Biochemist: The target is a transcriptional regulator from Cytophagales: MKIEEALKTNKFKSDQHKAMINIMFTASWLRNKVVGKLKCYGISQEQYNVLRILRGSYPTPLCAKDITDRMIDKNSNTTRIMDKLIVKKYINKWRGEVDRREVNISITDSGLDLLKEIDEIEAINKPNYLNLSDTESVLLSTLLDKLREEKRD

The starting minibinder is: SEEEKEERKRRMEEISEEFQDRTAELLGAFVNSRPDNDPDYLAAFAKLLKEKEEIFRRLEEALDKEEEAEQ

Predicted complex (target, then binder):
């Protein structure tokens, strides 16, 4: 569906204006699709991100600060996110034996299996997830990077 | 079961699509309502961004409520 049909308008001020609105629409479309799919597996986008961070460090445990520092949104909700994952048995949390103030967090085998299922079934990481060729994807990435560059005359 | 998983997927996708339709309506209204050389464009754009995030927040709430109803 073309952007004009999706928004029920053809009153864009320019091709640049149309591209700006289309980027906003497409980003929303992608985010909504991803969170809906993840909810089918009983997790939020933040929970999914925590699991991926912990998988990246597996088998080495992380502390809460390590996880917070690696989150795209460095919010204060990391403890709440982890509590929900503990209840679902996707992560473990324990204190150090020597220093009881030290908190260790790791992904469980159940959490690893969940991520594997999501990666294999939902196809977000597979070739052709988006209706774009490899060449088209490289071009799009290049144009989006250029769009964010400061103009220097 | 696989049938239960597919039904859950369909319901969650329908909710996500509904809220994308709300986002499309918001963006379309913004484009349609702005005059040329709009002196209030930046203020209107800031409001648009706030409303778009509110739609996403409500999507997350709707997905949470659907998940709870399945328990």
């Amino acid at each position: 569906m073309k952007i004009e049909e999706a928004l029920k308008t053809n009153k864009f001020k320019s091709d640049q204006h149309k591209a700006m609105i289309n980027i906003m629409f497409t980003a929303s479309w992608l985010r909504n699709k991803v969170v809906g799919k993840l909810k089918c597996y009983g997790i939020s986008q933040e929970q999914y991100n925590v699991l991926r961070i912990l998988r990246g460090s597996y088998p080495t445990p992380l502390c809460a600060k390590d996880i917070t520092d690696r989150m795209i949104d460095k919010n204060s909700n990391t403890t709440r996110i982890m509590d929900k994952l503990i209840v679902k048995k996707y992560i473990n949390k324990w204190r150090g034996e020597v220093d009881r103030r030290e908190v260790n967090i790791s992904i469980t085998d159940s959490g690893l299996d969940l991520l594997k299922e999501i990666d294999e079934i939902e196809a977000i990481n597979k070739p052709n997830y988006l209706n774009l060729s490899d060449t088209e994807s490289v071009l799009l990435s290049t144009l989006l990077d250029k769009l964010r560059e400061e103009k220097r005359d | 079961s696989e049938e239960e998983k597919e039904e859950r997927k369909r319901r969650m996708e329908e909710i996500s699509e509904e809220f994308q339709d709300r986002t499309a309506e918001l963006l379309g209204a913004f484009v349609n309502s702005r005059p040329d050389n709009d002196p209030d464009y930046l203020a209107a754009f800031a409001k648009l961004l706030k409303e778009k995030e509110e739609i996403f927040r409500r999507l997350e709430e709707a997905l949470d409520k659907e998940e709870e109803a399945e328990q």

Structural biologist: Every structure and binding effect here comes from prediction, so each is a plausible estimate and none is a measurement.

Biochemist: What does K9A/A24K do to the binder?

Structural biologist: Predicted binding is greatly reduced. In the binder's first helix, alanine 9 only grazes target C40, where lysine rested. K24 still meets target F25, but binder Q20 loses its hydrogen bonds to the target backbone. A long, charged side chain may fit poorly against that ring, though either mutation could be responsible.

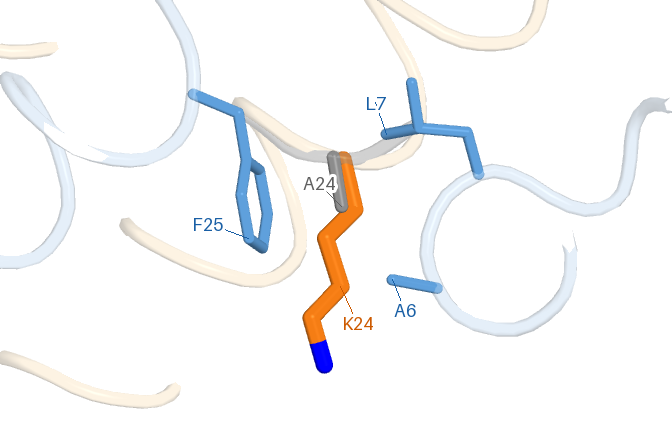
A24K beside target A6, L7 and F25, with the old side chain gray, the new one orange and target residues blue. Only one of the repeated predictions is pictured each time, with dashes for its possible hydrogen bonds; the text counts only contacts that most of the models share.

Biochemist: And F30W/V31Y/N32Q?

Structural biologist: The calculation strongly disfavors it and cannot place the binder reliably. Originally, binder F30 lies against target I21, V31 nestles among target T9, K11, F12 and I21, and binder N32 hydrogen-bonds to T9. All the replacements are larger, so crowding is a reasonable guess.

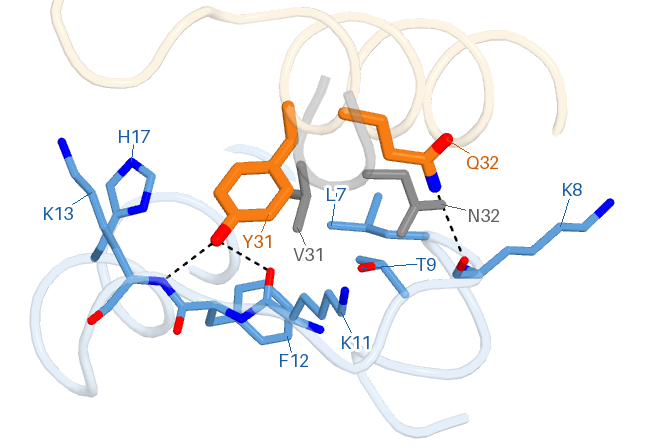
V31Y and N32Q near target T9, K11 and F12.

Biochemist: How does A24W/L27T fare?

Structural biologist: It is heavily disfavored, with no dependable model of the complex. Binder A24 faces target F25, and L27 covers target L7, M24 and F25. Tryptophan may need too much room, while threonine offers this greasy patch less hydrocarbon.

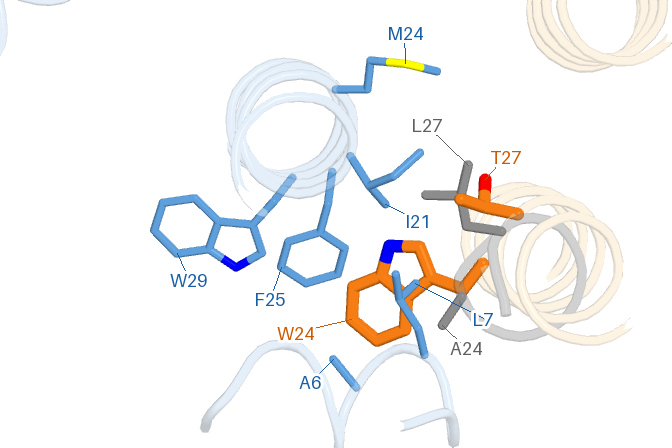
L27T and A24W with target L7, M24 and F25.

Biochemist: What about A24F/N32D/E67N?

Structural biologist: Predicted binding falls sharply, and the binding geometry is uncertain. The mutant puts a ring where binder A24 meets target F25, charges the partner of target T9, and removes the charge with which binder E67 pairs with target K39. I suspect bulk at 24, but nothing isolates it.

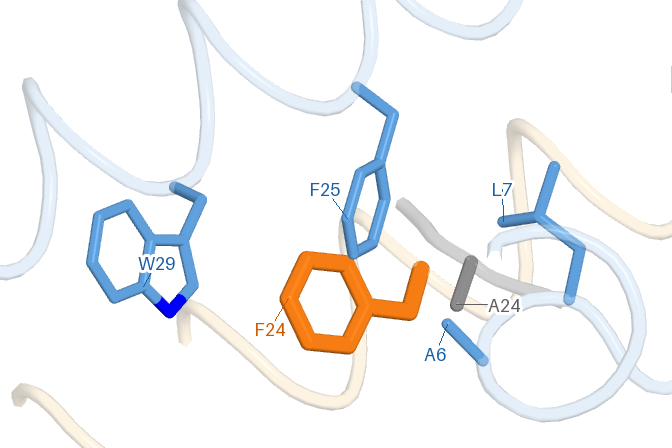
A24F beside target L7, F25 and W29.

Biochemist: Suppose the mutations are N32D/K52Q/E67Y.

Structural biologist: Predicted binding is improved, and this becomes the current lead. Binder D32 keeps the hydrogen bond to target T9. In the second helix, Q52 only brushes target M24 and S28, but removes a positive charge near target R31. Y67 gives up the salt bridge to target K39 and lies against K39 and G42, while binder T23 gains a hydrogen bond to S28. Less repulsion and broader packing could both help; the credit cannot be divided.

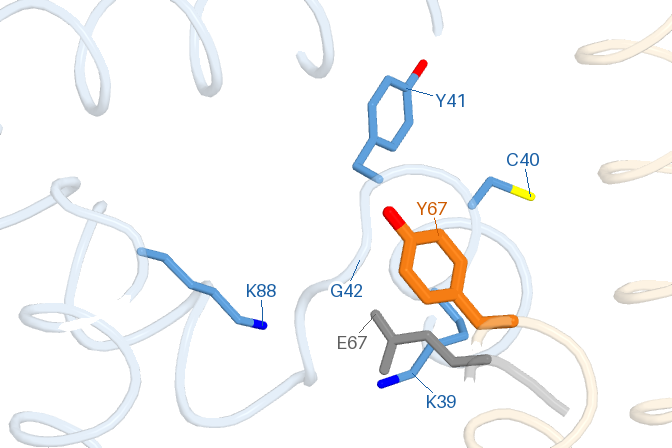
E67Y with target K39, C40, Y41 and G42.

Biochemist: On that background, what comes of F30T/Y41G/L49I?

Structural biologist: The calculation disfavors it by a wide margin. T30 loses the ring's contact with target I21, G41 loses tyrosine's light touch on target H17 and M20, and I49 skims target M24 as leucine did. Binder R34 and D36 also let go of target K13. Removing the aromatics, and putting glycine in a helix, may loosen this end of the binder.

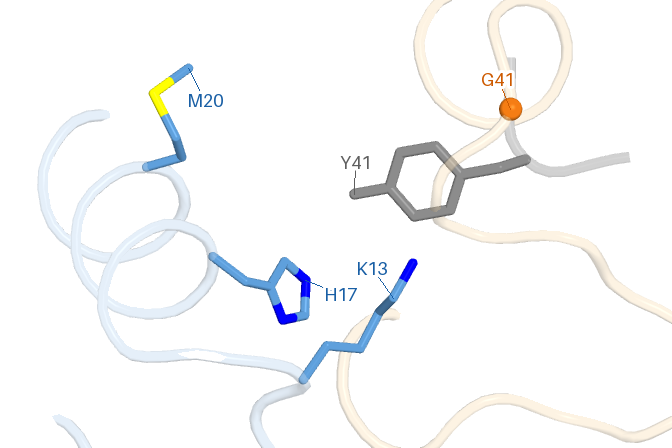
Y41G near target K13, H17 and M20.

Biochemist: And K9I/L27A/E53D?

Structural biologist: Predicted binding is reduced. I9 still contacts target C40, and D53 still pairs with target R31. But A27 reaches only target L7, giving up M24 and F25, and binder S16 loses target N32. Despite some new packing elsewhere, poorer coverage of the hydrophobic patch is a plausible cost.

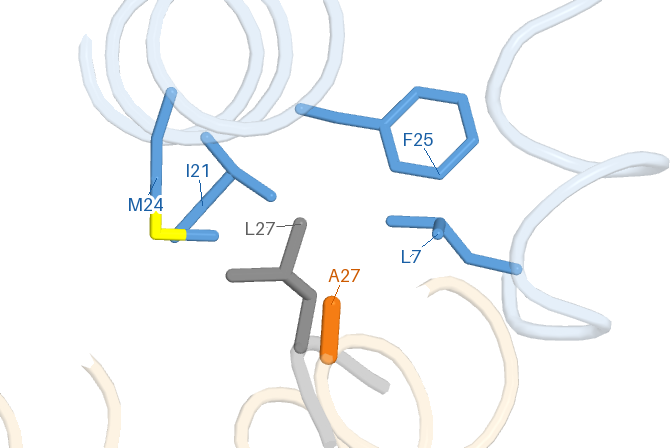
L27A with target L7, I21, M24 and F25.

Biochemist: Where does F19Q/L59Y land?

Structural biologist: It is disfavored relative to the current lead. Q19 hydrogen-bonds to target S28 and N32, where phenylalanine hardly made contact. Y59 keeps leucine's contact with that N32, bonds to its backbone and reaches target V35. However, binder R8 and M12 lose their packing against target C40. The new polar contacts may not repay that loss and the cost of shedding water.

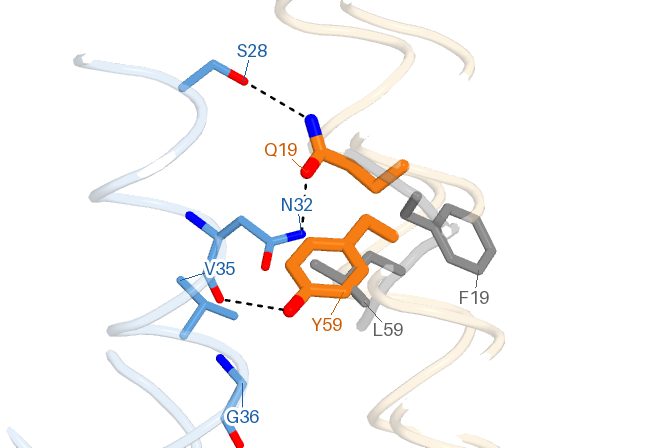
L59Y and F19Q around target S28, N32 and V35.

Biochemist: What happens with Q20N/A24W/R34Q?

Structural biologist: There is a large drop in predicted binding. Binder Q20 reached target F25, S28, W29 and N32, whereas N20 reaches only N32. W24 contacts target L7 as well as F25, and Q34, in the binder's loop, leans on target K13 without the former backbone hydrogen bond. Enlarging 24 again coincides with a loss, perhaps because it shifts the helix, though the other mutations cloud that reading.

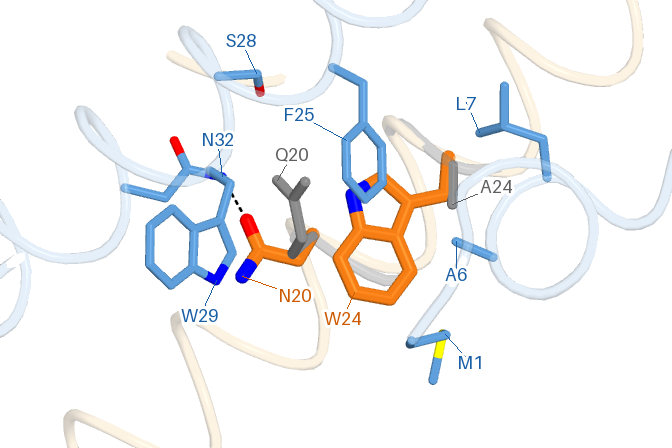
Q20N and A24W with target L7, F25, S28, W29 and N32.

Biochemist: How about F19I/L49Y/L59G?

Structural biologist: This mutant is strongly disfavored. I19 sits more firmly against target N32 than phenylalanine did, but G59 abandons that residue, and Y49 loses leucine's faint contact with target M24. Neighboring contacts rearrange, and binder R8 slips off target C40. Glycine may leave a gap and weaken the second helix.

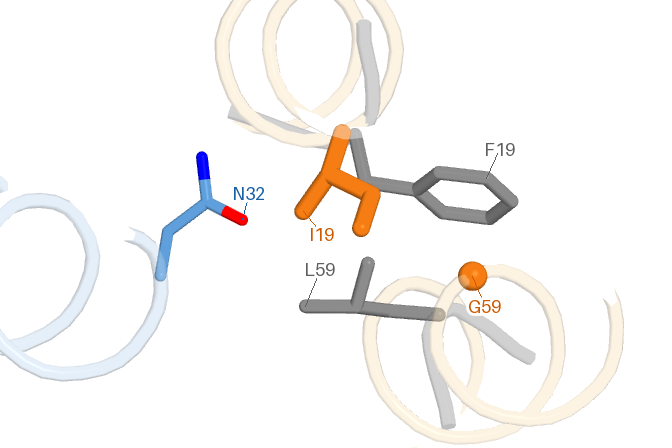
L59G and F19I beside target N32.

Biochemist: What is the prediction for S16L/L59Q/Y67H?

Structural biologist: Binding is predicted to be much reduced, and no trustworthy arrangement emerges. In the current lead, binder S16 and L59 both touch target N32, with S16 bonding to its backbone, while Y67 covers target K39 and G42. Leucine might be too long at 16, or the more polar replacements might pack less well.

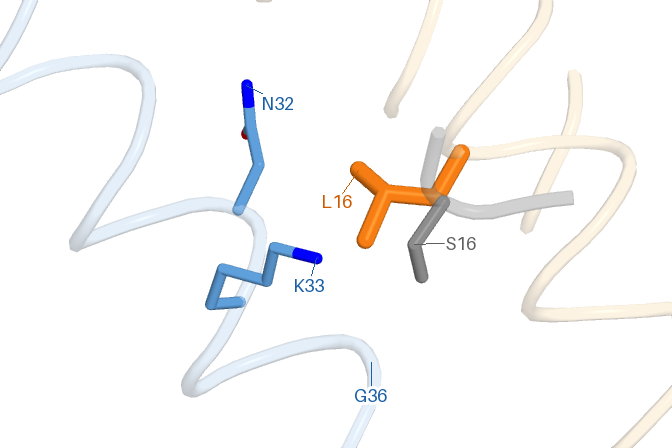
S16L near target N32, K33 and G36.

Biochemist: And D32N/R34P/D36N?

Structural biologist: The calculation disfavors it. Binder N32 keeps the hydrogen bond to target T9, but the loop's hold on target K13 fades. P34 loses the backbone hydrogen bond, and neutral N36 cannot form aspartate's salt bridge. Proline lacks a backbone NH and restricts loop shape, either of which could matter.

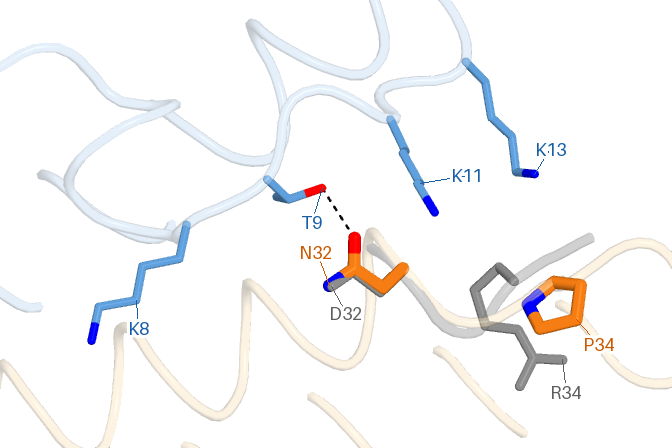
D32N and R34P with target T9, K11 and K13.

Biochemist: What does S16V/Q20N give?

Structural biologist: It is favored by the calculation and takes over as the current lead. V16 rests against target N32 without serine's hydrogen bond. N20 keeps a hydrogen bond to that N32 but gives up target F25, S28 and W29, and binder T23 loses its bond to S28. These contacts do not explain the gain, although compact valine may fit the space well. Q20N was also in a strongly disfavored mutant, so its companions appear to matter.

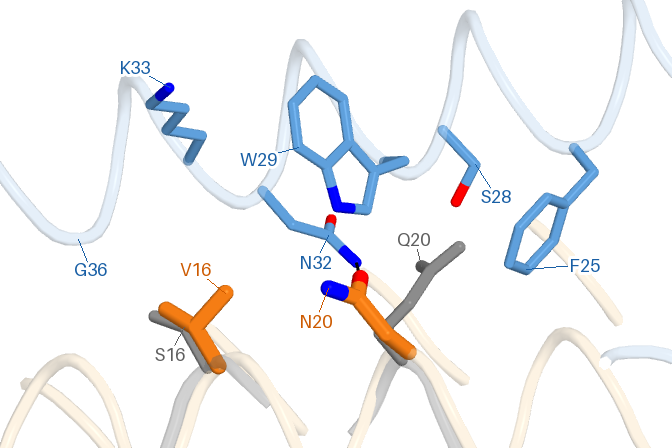
Q20N and S16V with target F25, S28, W29 and N32.

Biochemist: Starting from there, how does K9R/M12A/S33G do?

Structural biologist: Predicted binding is far lower. R9 meets target C40 more fully than lysine did, but A12 only grazes target G36 and C40, where methionine lay across K39 and C40. Binder position 33 has no persistent target contact either way. Lost methionine packing is a likely cost, and glycine could also fray the helix end.

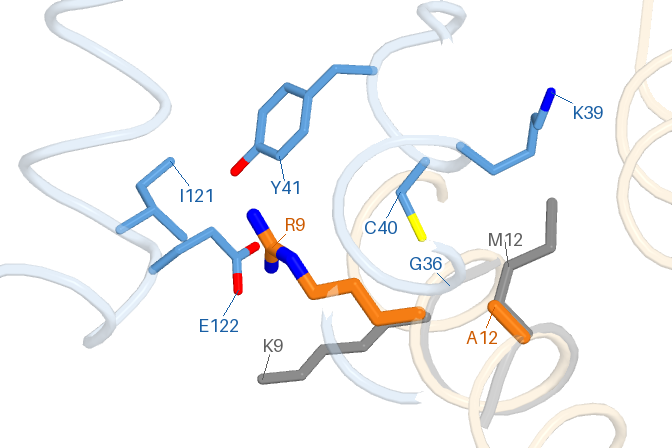
K9R and M12A near target G36, K39 and C40.

Biochemist: And E53T/L63F?

Structural biologist: The calculation strongly disfavors the pair and leaves the binder's placement unresolved. Threonine cannot reproduce binder E53's salt bridge to target R31. Binder L63 fits against target V35, G36 and K39, where a rigid ring may be awkward. Either could account for the result.

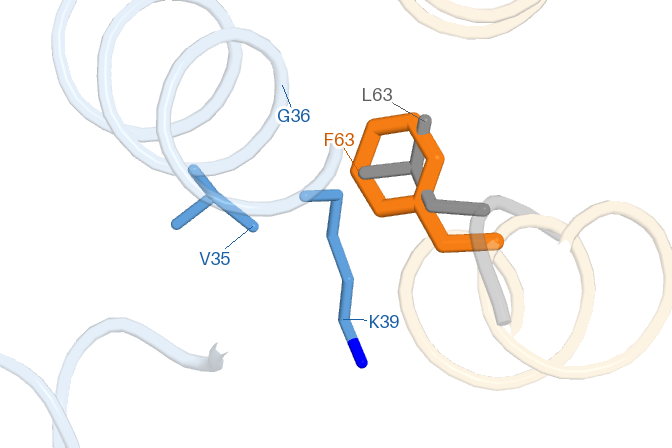
L63F with target V35, G36 and K39.

Biochemist: What about K9R/N37D?

Structural biologist: Predicted binding is essentially unchanged, so the current lead stays. R9 again makes fuller contact with target C40, and loop position 37 stays clear of the target. Binder A24 gains target L7, while binder E60 comes near the like-charged target E46. K9R seems tolerated, which points to M12A or S33G in the earlier triple mutant.

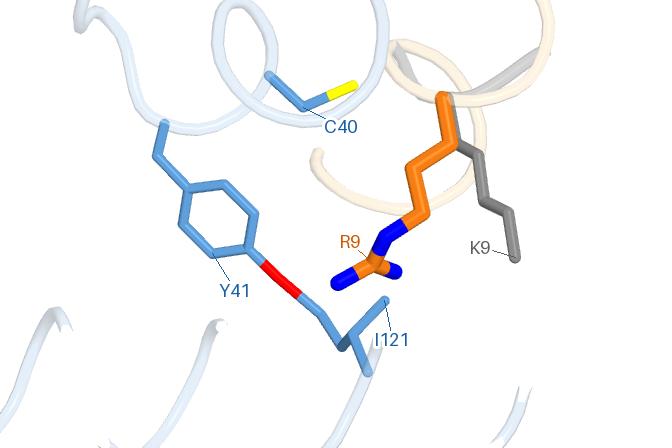
K9R beside target C40, Y41 and I121.

Biochemist: How is D64Q/Y67D judged?

Structural biologist: It is markedly disfavored. Q64 replaces a salt bridge to target K39 with a hydrogen bond. D67 forms its own salt bridge to K39 but loses tyrosine's contact with target G42, and binder R8 gains a bond to the K39 backbone. Moving the charge apparently does not substitute for an acid at 64 with a broad ring at 67.

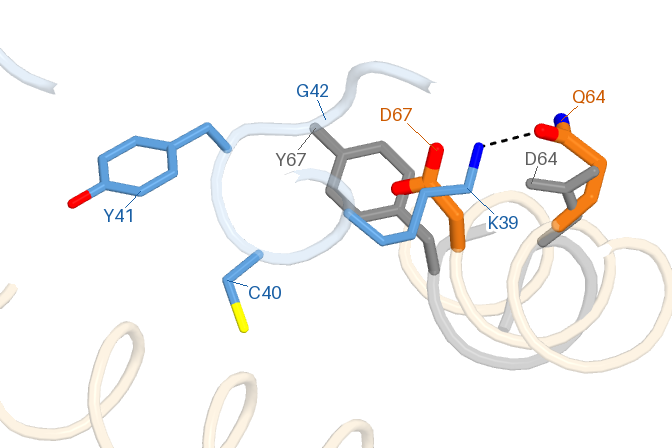
Y67D and D64Q around target K39 and G42.

Biochemist: And N20I/E53D/L63M?

Structural biologist: Predicted binding drops steeply. I20 touches target F25, W29, N32 and K33 but cannot make asparagine's hydrogen bond. The shorter D53 scarcely reaches target R31, and M63 loses target V35. Binder E17 gains a salt bridge to K33, yet R8 leaves target C40 and Y67 loses its packing against target K39. Extra contact in the middle may come at the expense of that end of the site.

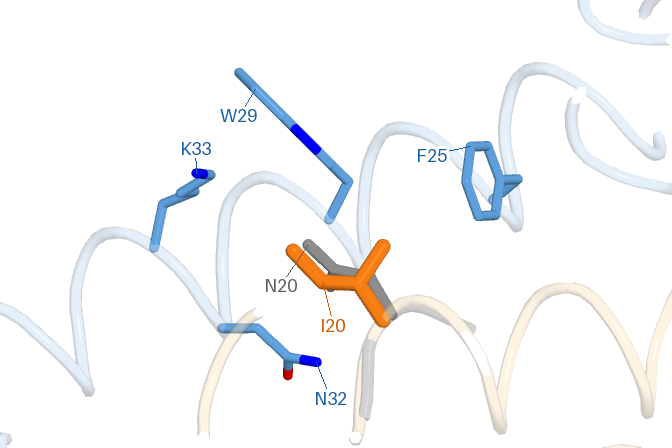
N20I with target F25, W29, N32 and K33.

Biochemist: What follows from R34Q/Q52K/Y67L?

Structural biologist: Predicted binding is reduced. Q34 bonds to the backbone of target K11, and the former bond to K13 is gone. K52 contacts target M24 and hydrogen-bonds to S28, but returns a positive charge to the vicinity of target R31. L67 touches target K39 and G42, as tyrosine did. Renewed repulsion is a plausible contributor, though it is not isolated.

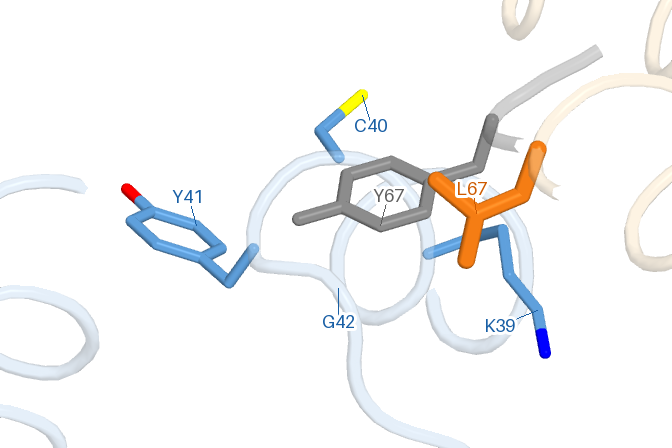
Y67L beside target K39, C40, Y41 and G42.

Biochemist: Which design is best overall?

Structural biologist: The one carrying S16V/Q20N/N32D/K52Q/E67Y. Its predicted binding is greatly improved over the start, and its interface is modelled with confidence: SEEEKEERKRRMEEIVEEFNDRTAELLGAFVDSRPDNDPDYLAAFAKLLKEQEEIFRRLEEALDKEYEAEQ

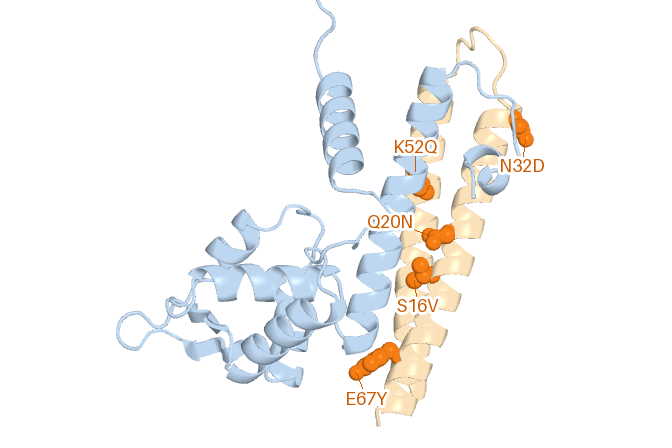
The whole final complex, with the target pale blue, the binder pale orange and side chains that differ from the start as orange spheres.

Biochemist: So what does this target want from a binder?

Structural biologist: The predictions favor closely fitted hydrophobic side chains over target L7, I21, M24 and F25. The binder supplies a small A24, then L27, F30 and V31, with F45 and L48 from the second helix. Around target N32, they favor compact V16, hydrogen-bonding N20 and nonpolar L59. Along target V35 through G42, binder R8, M12, F56, L63 and Y67 provide the packing.

The favored polar contacts complement a positively charged surface. Binder E53 pairs with target R31, D64 with K39, and D36 with K13. The backbone of binder R34 also holds K13, binder D32 bonds to target T9, and neutral Q52 avoids repelling R31.

The predictions argue against bulk at binder position 24, trimming M12, L27 or F30, glycine in the helices, and disturbing the loop or salt bridges. Added contacts alone do not reliably improve predicted binding. Since every mutant combines mutations, these preferences for individual positions remain inferences.